Interviewer: The target is 2-C-methyl-D-erythritol 4-phosphate cytidylyltransferase from Desulfurella.

Target sequence: MRTAIITAAGSGSRFGAKKQFEKLNNKLVIDYSVEFFNALGFDIIITVPKEDVDFVQERFSFAKVVEGSIERFFSVYNGLKLVSDDIVLIHDAVRPILNKEKILELLNKVYEKKSAILAIKCTDTLKFVQDDYIKFTIKRDSIFCAQTPQGFDAKLLKIAFNKALNDNLIFTDEASLWEHYISSVAIVEGYRYNIKITTKEDLKLASCILNNDIVL

Starting minibinder: GPTHKEQMEDQRITALLRHVQANIAETQRKIAEAPSDALDAELAELQRQARILTETLERRAREYAQR

Predicted starting complex, target first:
């Protein structure tokens, strides 16, 4: 019926370690995403660095674990080739704080519109910068920050990827790929605590959120 | 040609240019309904932003061609 592709192929160069495998409370960061989608009855595909495939496959015997790539775009493609379901959700493993109601709302929107992503309104003033100087302030009224999961009709998403490969192009996320080759992408309102772990401080924040140590 | 990183940065700049162009079109509609000095100033600033973004993409394209 539906597949989740959990992307966890990052090398961790800026973080100094592989973020997806850092300890978060009593589990690994990746465990939160994988276990959450599994509990919701998704077929699970996990993309990881080649050297981690055996480790992750042993940890999650119910999932299909495949080698990813340095580029997220190709990691998603490697997983997408294995999808047989009608709907695919694509999620960053380093977003460990999932919300069932938002995933269900996202699935309904994908069923209706063939594509949708979680996104939240950007709250900070946005600046365009060149050579370490602000050039102008961006009018923010309709600017949203993309999150994951991102959801799509799987057959149409495969078509979009194949067209991108033929054109020798890659895209920053699957929504931008879909927009380029298929059609418009709908949004579902995301949530502020759907944080992406990019620093060690983000691990602490994620722990606080998971333990209800701070009011959201 | 551009690297994957450069392609993605060009995509971001192109998306911002489209956003600025949409704001230009909206401001022009407002001017047509009710002209004002404030709207004229807003349009001029948006047009300046579009020029900066267009020139940035053209400069980056020239740099790729010189490799």
């Amino acid at each position: 019926m539906r597949t989740a592709i959990i992307t966890a192929a990052g090398s961790g160069s800026r973080f100094g370690a592989k973020k997806q495998f850092e300890k978060l409370n009593n589990k690994l960061v990746i465990d939160y995403s994988v276990e959450f989608f599994n509990a919701l009855g998704f077929d699970i595909i996990i993309t990881v660095p080649k050297e981690d495939v055996d480790f992750v496959q042993e940890r999650f015997s119910f999932a299909k674990v495949v080698e990813g790539s340095i580029e997220r775009f190709f990691s998603v493609y490697n997983g997408l080739k294995l999808v047989s379901d009608d709907i695919v959700l694509i999620h960053d493993a380093v977003r460990p704080i999932l919300n069932k109601e938002k995933i269900l709302e996202l699935l309904n929107k994908v069923y209706e519109k063939k594509s949708a992503i979680l996104a939240i309104k950007c709250t900070d003033t946005l600046k365009f910068v060149q050579d370490d100087y602000i050039k102008f302030t961006i009018k923010r009224d309709s600017i949203f920050c993309a999150q994951t999961p991102q959801g799509f009709d799987a057959k149409l998403l495969k078509i979009a990827f194949n067209k991108a490969l033929n054109d020798n192009l890659i895209f920053t996320d699957e929504a931008s790929l879909w927009e380029h080759y298929i059609s418009s992408v709908a949004i579902v309102e995301g949530y502020r605590y759907n944080i992406k772990i990019t620093t060690k401080e983000d691990l602490k924040l994620a722990s606080c959120i998971l333990n209800n140590d701070i009011v959201l | 040609g551009p690297t994957h990183k450069e392609q993605m940065e060009d995509q971001r700049i192109t998306a911002l240019l489209r956003h600025v162009q949409a704001n230009i079109a909206e401001t022009q509609r407002k001017i047509a309904e009710a002209p004002s000095d404030a709207l004229d100033a807003e349009l001029a600033e948006l047009q300046r932003q579009a020029r900066i973004l267009t020139e940035t993409l053209e400069r980056r394209a020239r740099e790729y061609a010189q490799r």

Designer: All structures and binding effects here are computed and would need confirming by experiment.

Interviewer: In the binder, Arg12 grazes target Thr172, Glu42 forms a salt bridge with target Lys139, and Glu45 brushes target Phe136. How does R12S/E42R/E45P affect binding?

Designer: Predicted binding suffers greatly, with no reliable pose, so the starting sequence remains the working design. Arginine would face a like charge, and proline may disrupt the second helix.

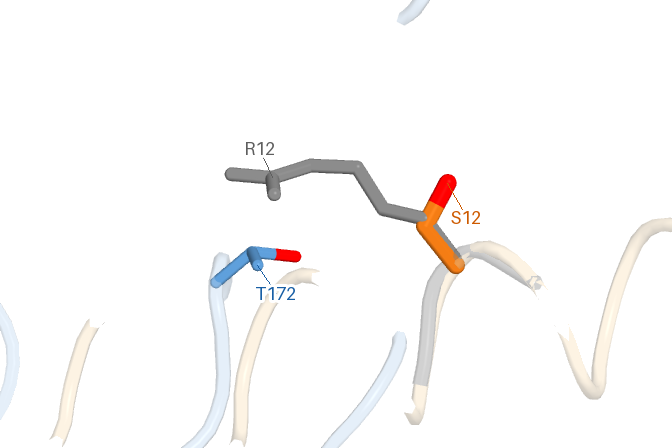
R12S near target Thr172, overlaid on the earlier pose, with old side chain gray, new orange and target residues blue. These views use one predicted model apiece and draw its polar contacts as dashes; some don't hold up in repeat predictions, and the text doesn't count them.

Interviewer: Binder Leu16 packs against target Phe128, Phe136 and Ile138, while His19 meets target Ile143 and hydrogen-bonds to Lys139's backbone. What is the outcome of L16S/H19R?

Designer: Severely impaired binding is predicted, without a convincing placement. Serine probably leaves that hydrophobic patch uncovered, and arginine may repel Lys139.

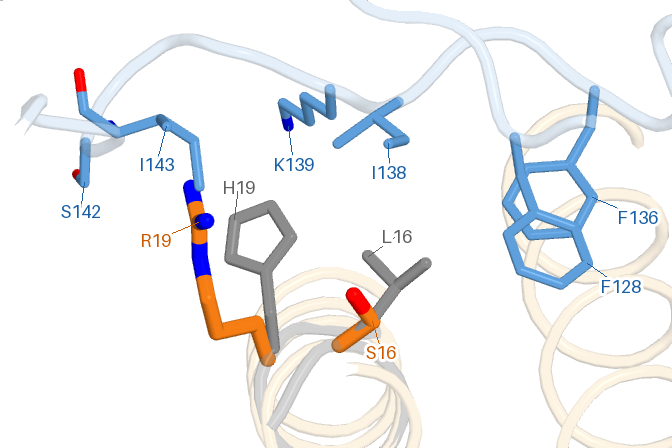
L16S/H19R overlaid on the earlier pose, near target Phe128, Phe136, Lys139 and Ile143.

Interviewer: Binder His4 touches target Phe74 and Ile170, and Arg48 hydrogen-bonds to target Lys135's backbone. Does H4L/R48Q impair binding?

Designer: Yes, in the prediction. Leu4 keeps only Ile170, and Gln48 makes no lasting contact. Losing either the ring against Phe74 or arginine's reach could explain it.

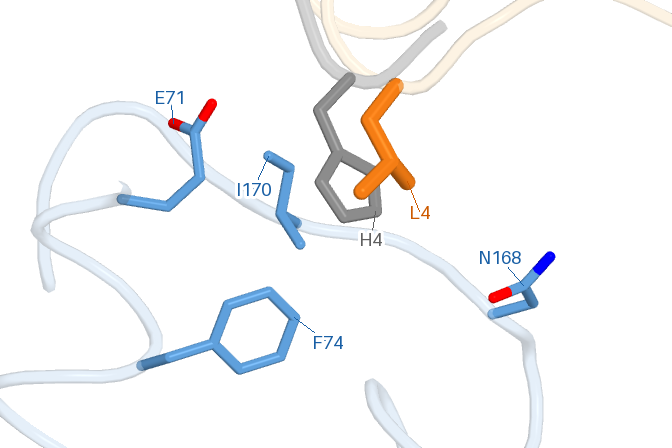
H4L near target Phe74 and Ile170.

Interviewer: Binder Gln7 rests on target Leu169 and hydrogen-bonds to Ile170's backbone; Ile52 lies against target Phe136. What effect does Q7N/I52S have?

Designer: Modelled binding suffers. Asn7 retains Leu169 but loses the hydrogen bond, and Ser52 only skims Lys135 and Phe136. Both seem too short.

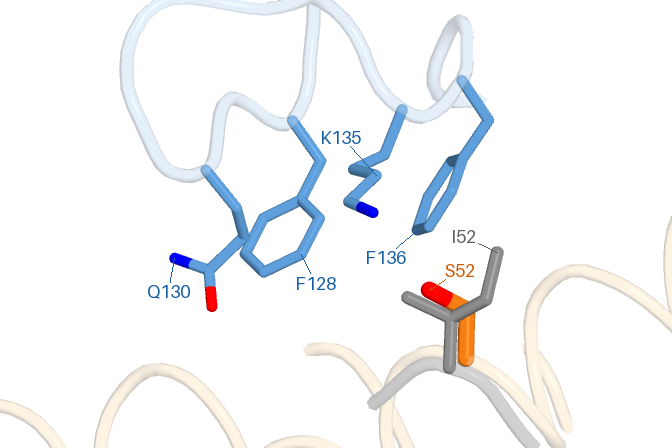
I52S near target Lys135 and Phe136.

Interviewer: Binder Glu45 grazes target Phe136, and Ile52 packs against it. How does E45W/I52M turn out?

Designer: Much weaker binding is expected. Both new side chains pack against Phe136, so the contacts leave the loss unexplained.

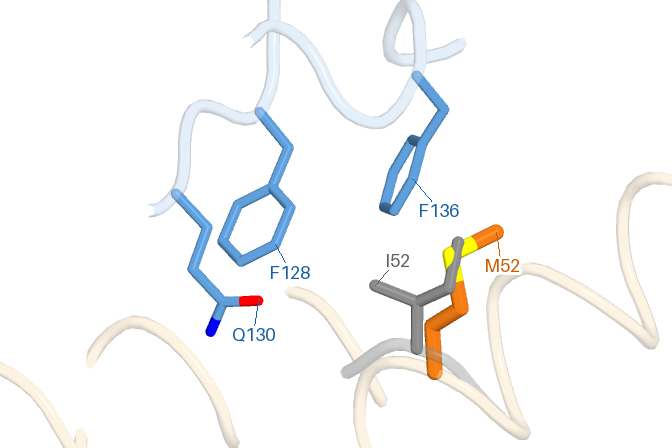
I52M near target Phe128 and Phe136.

Interviewer: Binder Met8 sits against target Ile170 and Thr172, while Asn23 just reaches target Lys139. Does M8D/N23S hurt binding?

Designer: Yes, predicted binding falls sharply. Asp8 retains only Thr172, and Ser23 loses touch with the target. A carboxylate probably suits the nonpolar surface of Ile170 poorly.

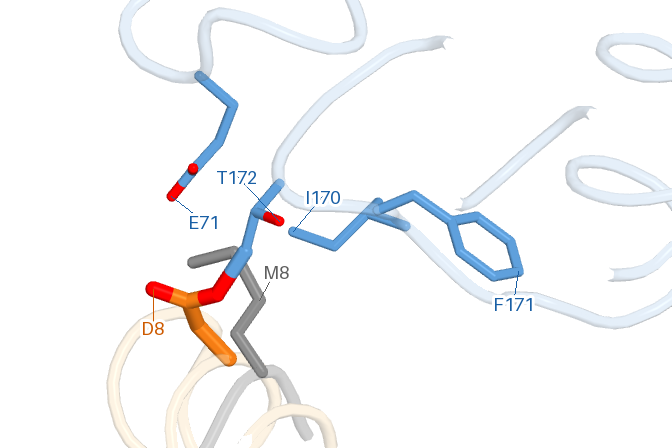
M8D near target Ile170 and Thr172.

Interviewer: Near that same Met8, binder Gln11 hydrogen-bonds to target Ile170's backbone and lies against Phe171. What does M8W/Q11N do?

Designer: Computed binding declines. Trp8 touches only Thr172, while Asn11 merely brushes Ile170, losing the hydrogen bond and Phe171. Tryptophan may be too bulky and asparagine too short.

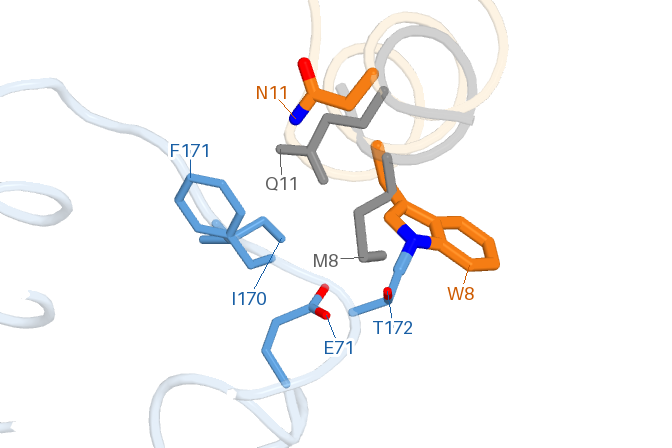
M8W/Q11N near target Ile170, Phe171 and Thr172.

Interviewer: Binder Gln7 holds the target's Leu169–Ile170 loop, and Gln49 leans on target Phe136. What is the outcome of Q7L/Q49R?

Designer: Greatly impaired binding is predicted, with no dependable pose. Leucine's side chain cannot make glutamine's hydrogen bond, and arginine may fit poorly beside Phe136.

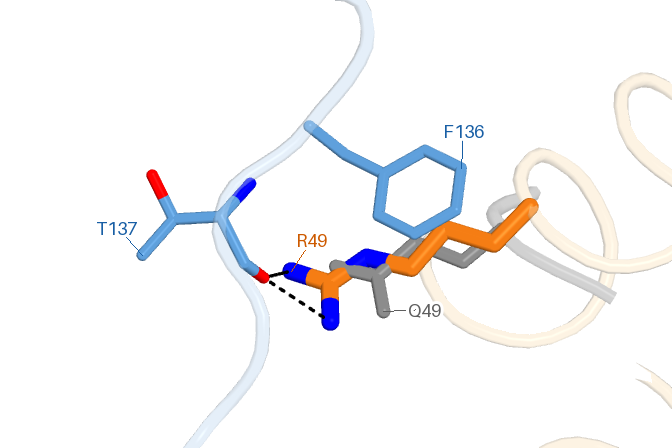
Q49R near target Phe136 and Thr137.

Interviewer: Binder Arg48 bonds to target Lys135's backbone, next to Gln49 on target Phe136. Does R48W/Q49N weaken binding?

Designer: Yes, as modelled. Asn49 still meets Phe136, but Trp48 finds no steady partner, and the hydrogen bond to target Gln130 passes from binder Thr56 to Arg59. The lost Lys135 bond may contribute.

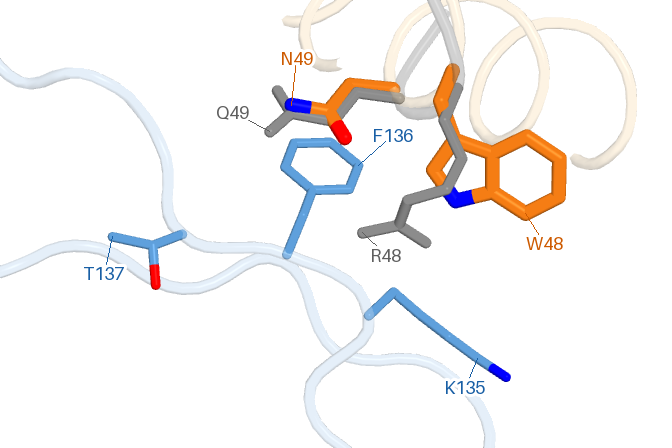
R48W/Q49N near target Lys135 and Phe136.

Interviewer: In the binder, Asn23 skims target Lys139, Gln49 touches target Phe136, and Leu53 covers both Phe136 and Phe128. How does N23D/Q49F/L53T affect binding?

Designer: Predicted binding suffers badly, and no credible pose emerges. Threonine, smaller and more polar than leucine, may cover the rings poorly, though any of these mutations could be responsible.

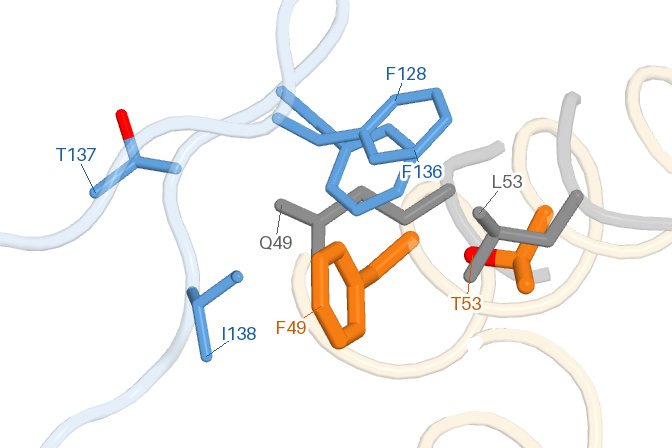
Q49F/L53T near target Phe128 and Phe136.

Interviewer: What comes of Q7H/Q49M, replacing the binder glutamines that meet target Leu169, Ile170 and Phe136?

Designer: Strongly impaired binding is expected, with the binder's position uncertain. Histidine may not reproduce glutamine's hydrogen-bond geometry, but methionine's part is unresolved. The working design is still the starting sequence.

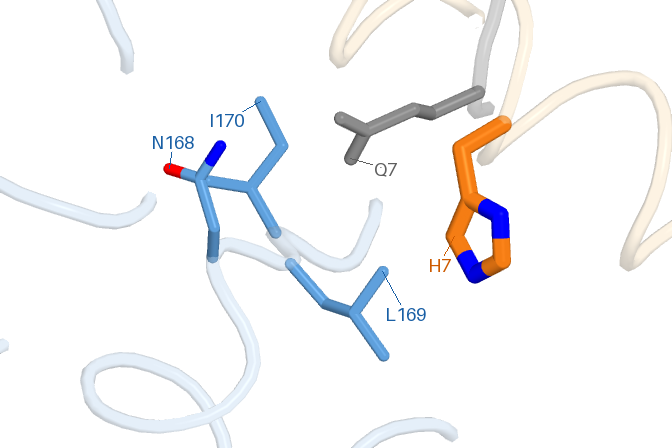
Q7H near target Asn168, Leu169 and Ile170.

Interviewer: Binder Met8 contacts target Ile170 and Thr172, and Thr56 hydrogen-bonds to target Gln130. Does M8L/T56V impair binding?

Designer: No, predicted binding improves, and this mutant becomes the working design. Leu8 keeps both partners and adds Phe171, while Val56 packs against Gln130 instead of bonding to it. Compact, branched leucine may fit this loop better than methionine, aspartate or tryptophan, though valine could also account for the gain.

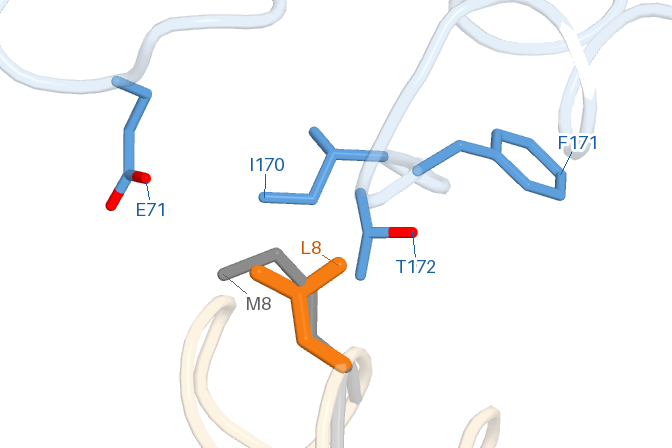
M8L near target Ile170, Phe171 and Thr172.

Interviewer: Binder Leu16 nestles among target Phe128, Phe136 and Ile138, with Asn23 grazing target Lys139. What effect does L16E/N23D have?

Designer: Modelled binding drops steeply, leaving no trustworthy pose. Burying glutamate against hydrophobic residues is probably costly, echoing the mutant with serine there. Asp23 might attract Lys139, but both mutants carrying it fare badly.

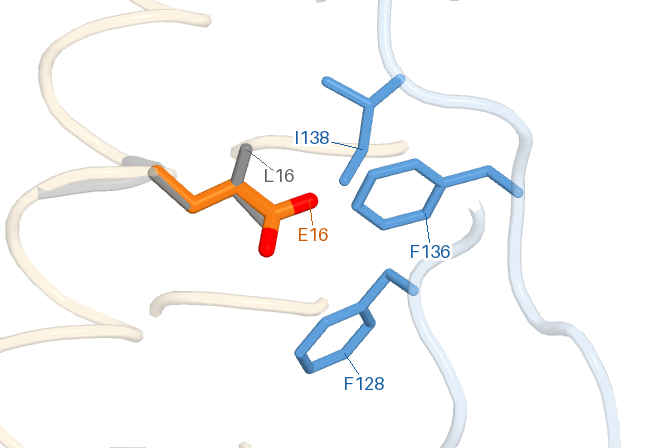
L16E overlaid on the earlier pose, near target Phe128, Phe136 and Ile138.

Interviewer: Binder Gln7 now hydrogen-bonds to the backbone of target Asn168 and Ile170, and Gln49 still meets target Phe136. How does Q7M/Q49E fare?

Designer: Impaired binding is predicted. Met7 packs against Leu169 without those bonds, while Glu49 keeps Phe136. Methionine has glutamine's reach but no amide, which suggests that the amide matters.

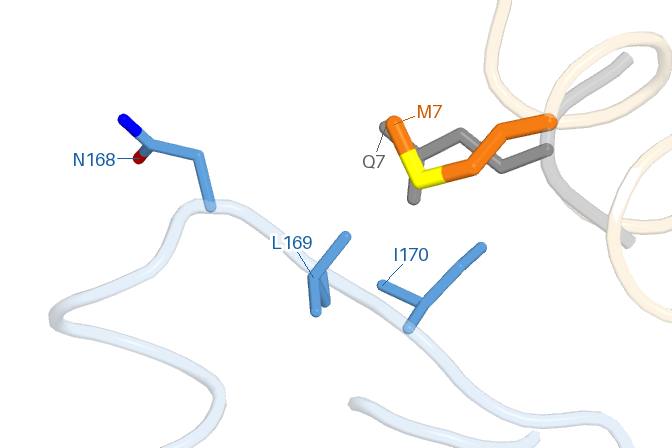
Q7M near target Asn168, Leu169 and Ile170.

Interviewer: In the binder, His4 touches target Phe74 and Ile170, His19 meets target Ile143 and Lys139's backbone, and Asn23 brushes Lys139. Does H4Y/H19Y/N23L harm binding?

Designer: No, computed binding improves, making this the working design. Tyr4 keeps its partners and adds target Glu71, Tyr19 preserves the packing and hydrogen bond, and Leu23 settles against Lys139. Larger rings and leucine against lysine's hydrocarbon stem plausibly bury more surface, but their contributions cannot be separated.

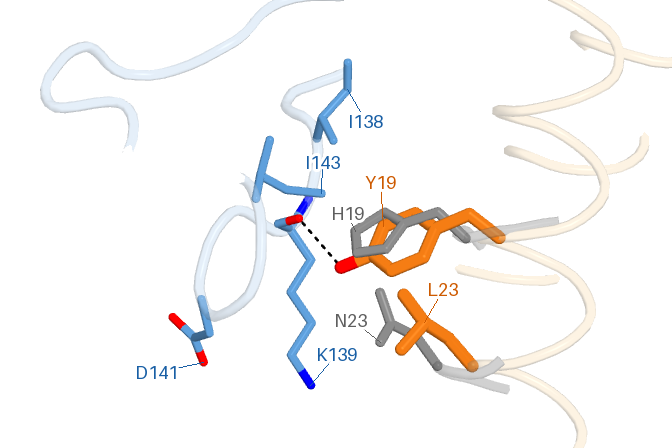
H19Y/N23L near target Lys139 and Ile143.

Interviewer: Binder Arg12 grazes target Thr172, and Tyr64 has no lasting target contact. What does R12S/Y64R do?

Designer: Predicted binding improves, and both mutations join the working design. Neither new residue touches the target consistently, so contacts do not explain the gain. R12S also appeared alongside E42R/E45P, which now look the likelier causes of that mutant's loss.

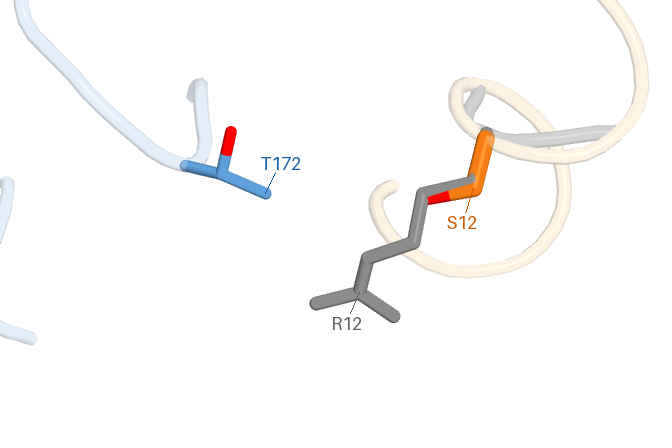
R12S near target Thr172.

Interviewer: Which design is best overall?

Designer: This one, carrying H4Y/M8L/R12S/H19Y/N23L/T56V/Y64R. It is predicted to bind far better than the starting sequence, with a confidently modelled interface.

Final sequence: GPTYKEQLEDQSITALLRYVQALIAETQRKIAEAPSDALDAELAELQRQARILTEVLERRARERAQR

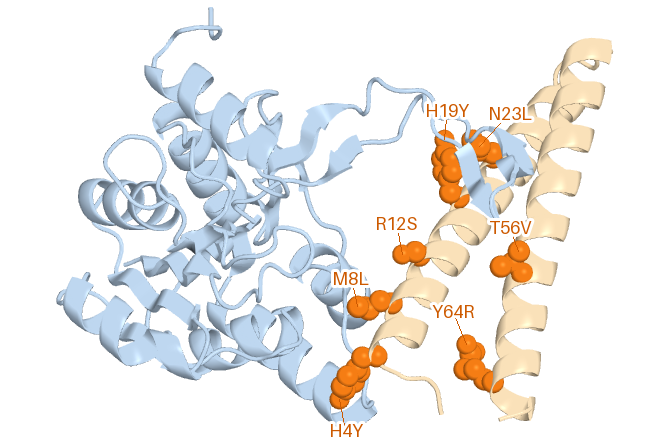
The final complex, with target pale blue, binder pale orange and side chains differing from the start as orange spheres.

Interviewer: What does this target want from a binder?

Designer: The predictions favor nonpolar cover for the target's Phe128–Phe136 patch, supplied by binder Leu16, Ile52, Leu53 and Val56, with Gln49 alongside. At the target's Asn168–Thr172 loop, they favor glutamines at binder positions 7 and 11 for backbone hydrogen bonds, leucine at 8, and an aromatic ring at 4 that also reaches target Phe74.

Target Lys139 suits packing from binder Tyr19 and Leu23 and an opposite charge from Glu42. Binder Arg59 adds a hydrogen bond to target Gln130 and a salt bridge with Asp131.

Because mutations came in groups, individual preferences are inferences. Still, the predictions argue against small polar or charged residues on the hydrophobic patch, aspartate or tryptophan at binder position 8, replacing the glutamines at 7, 11 and 49, positive charge facing target Lys139, and proline within a helix.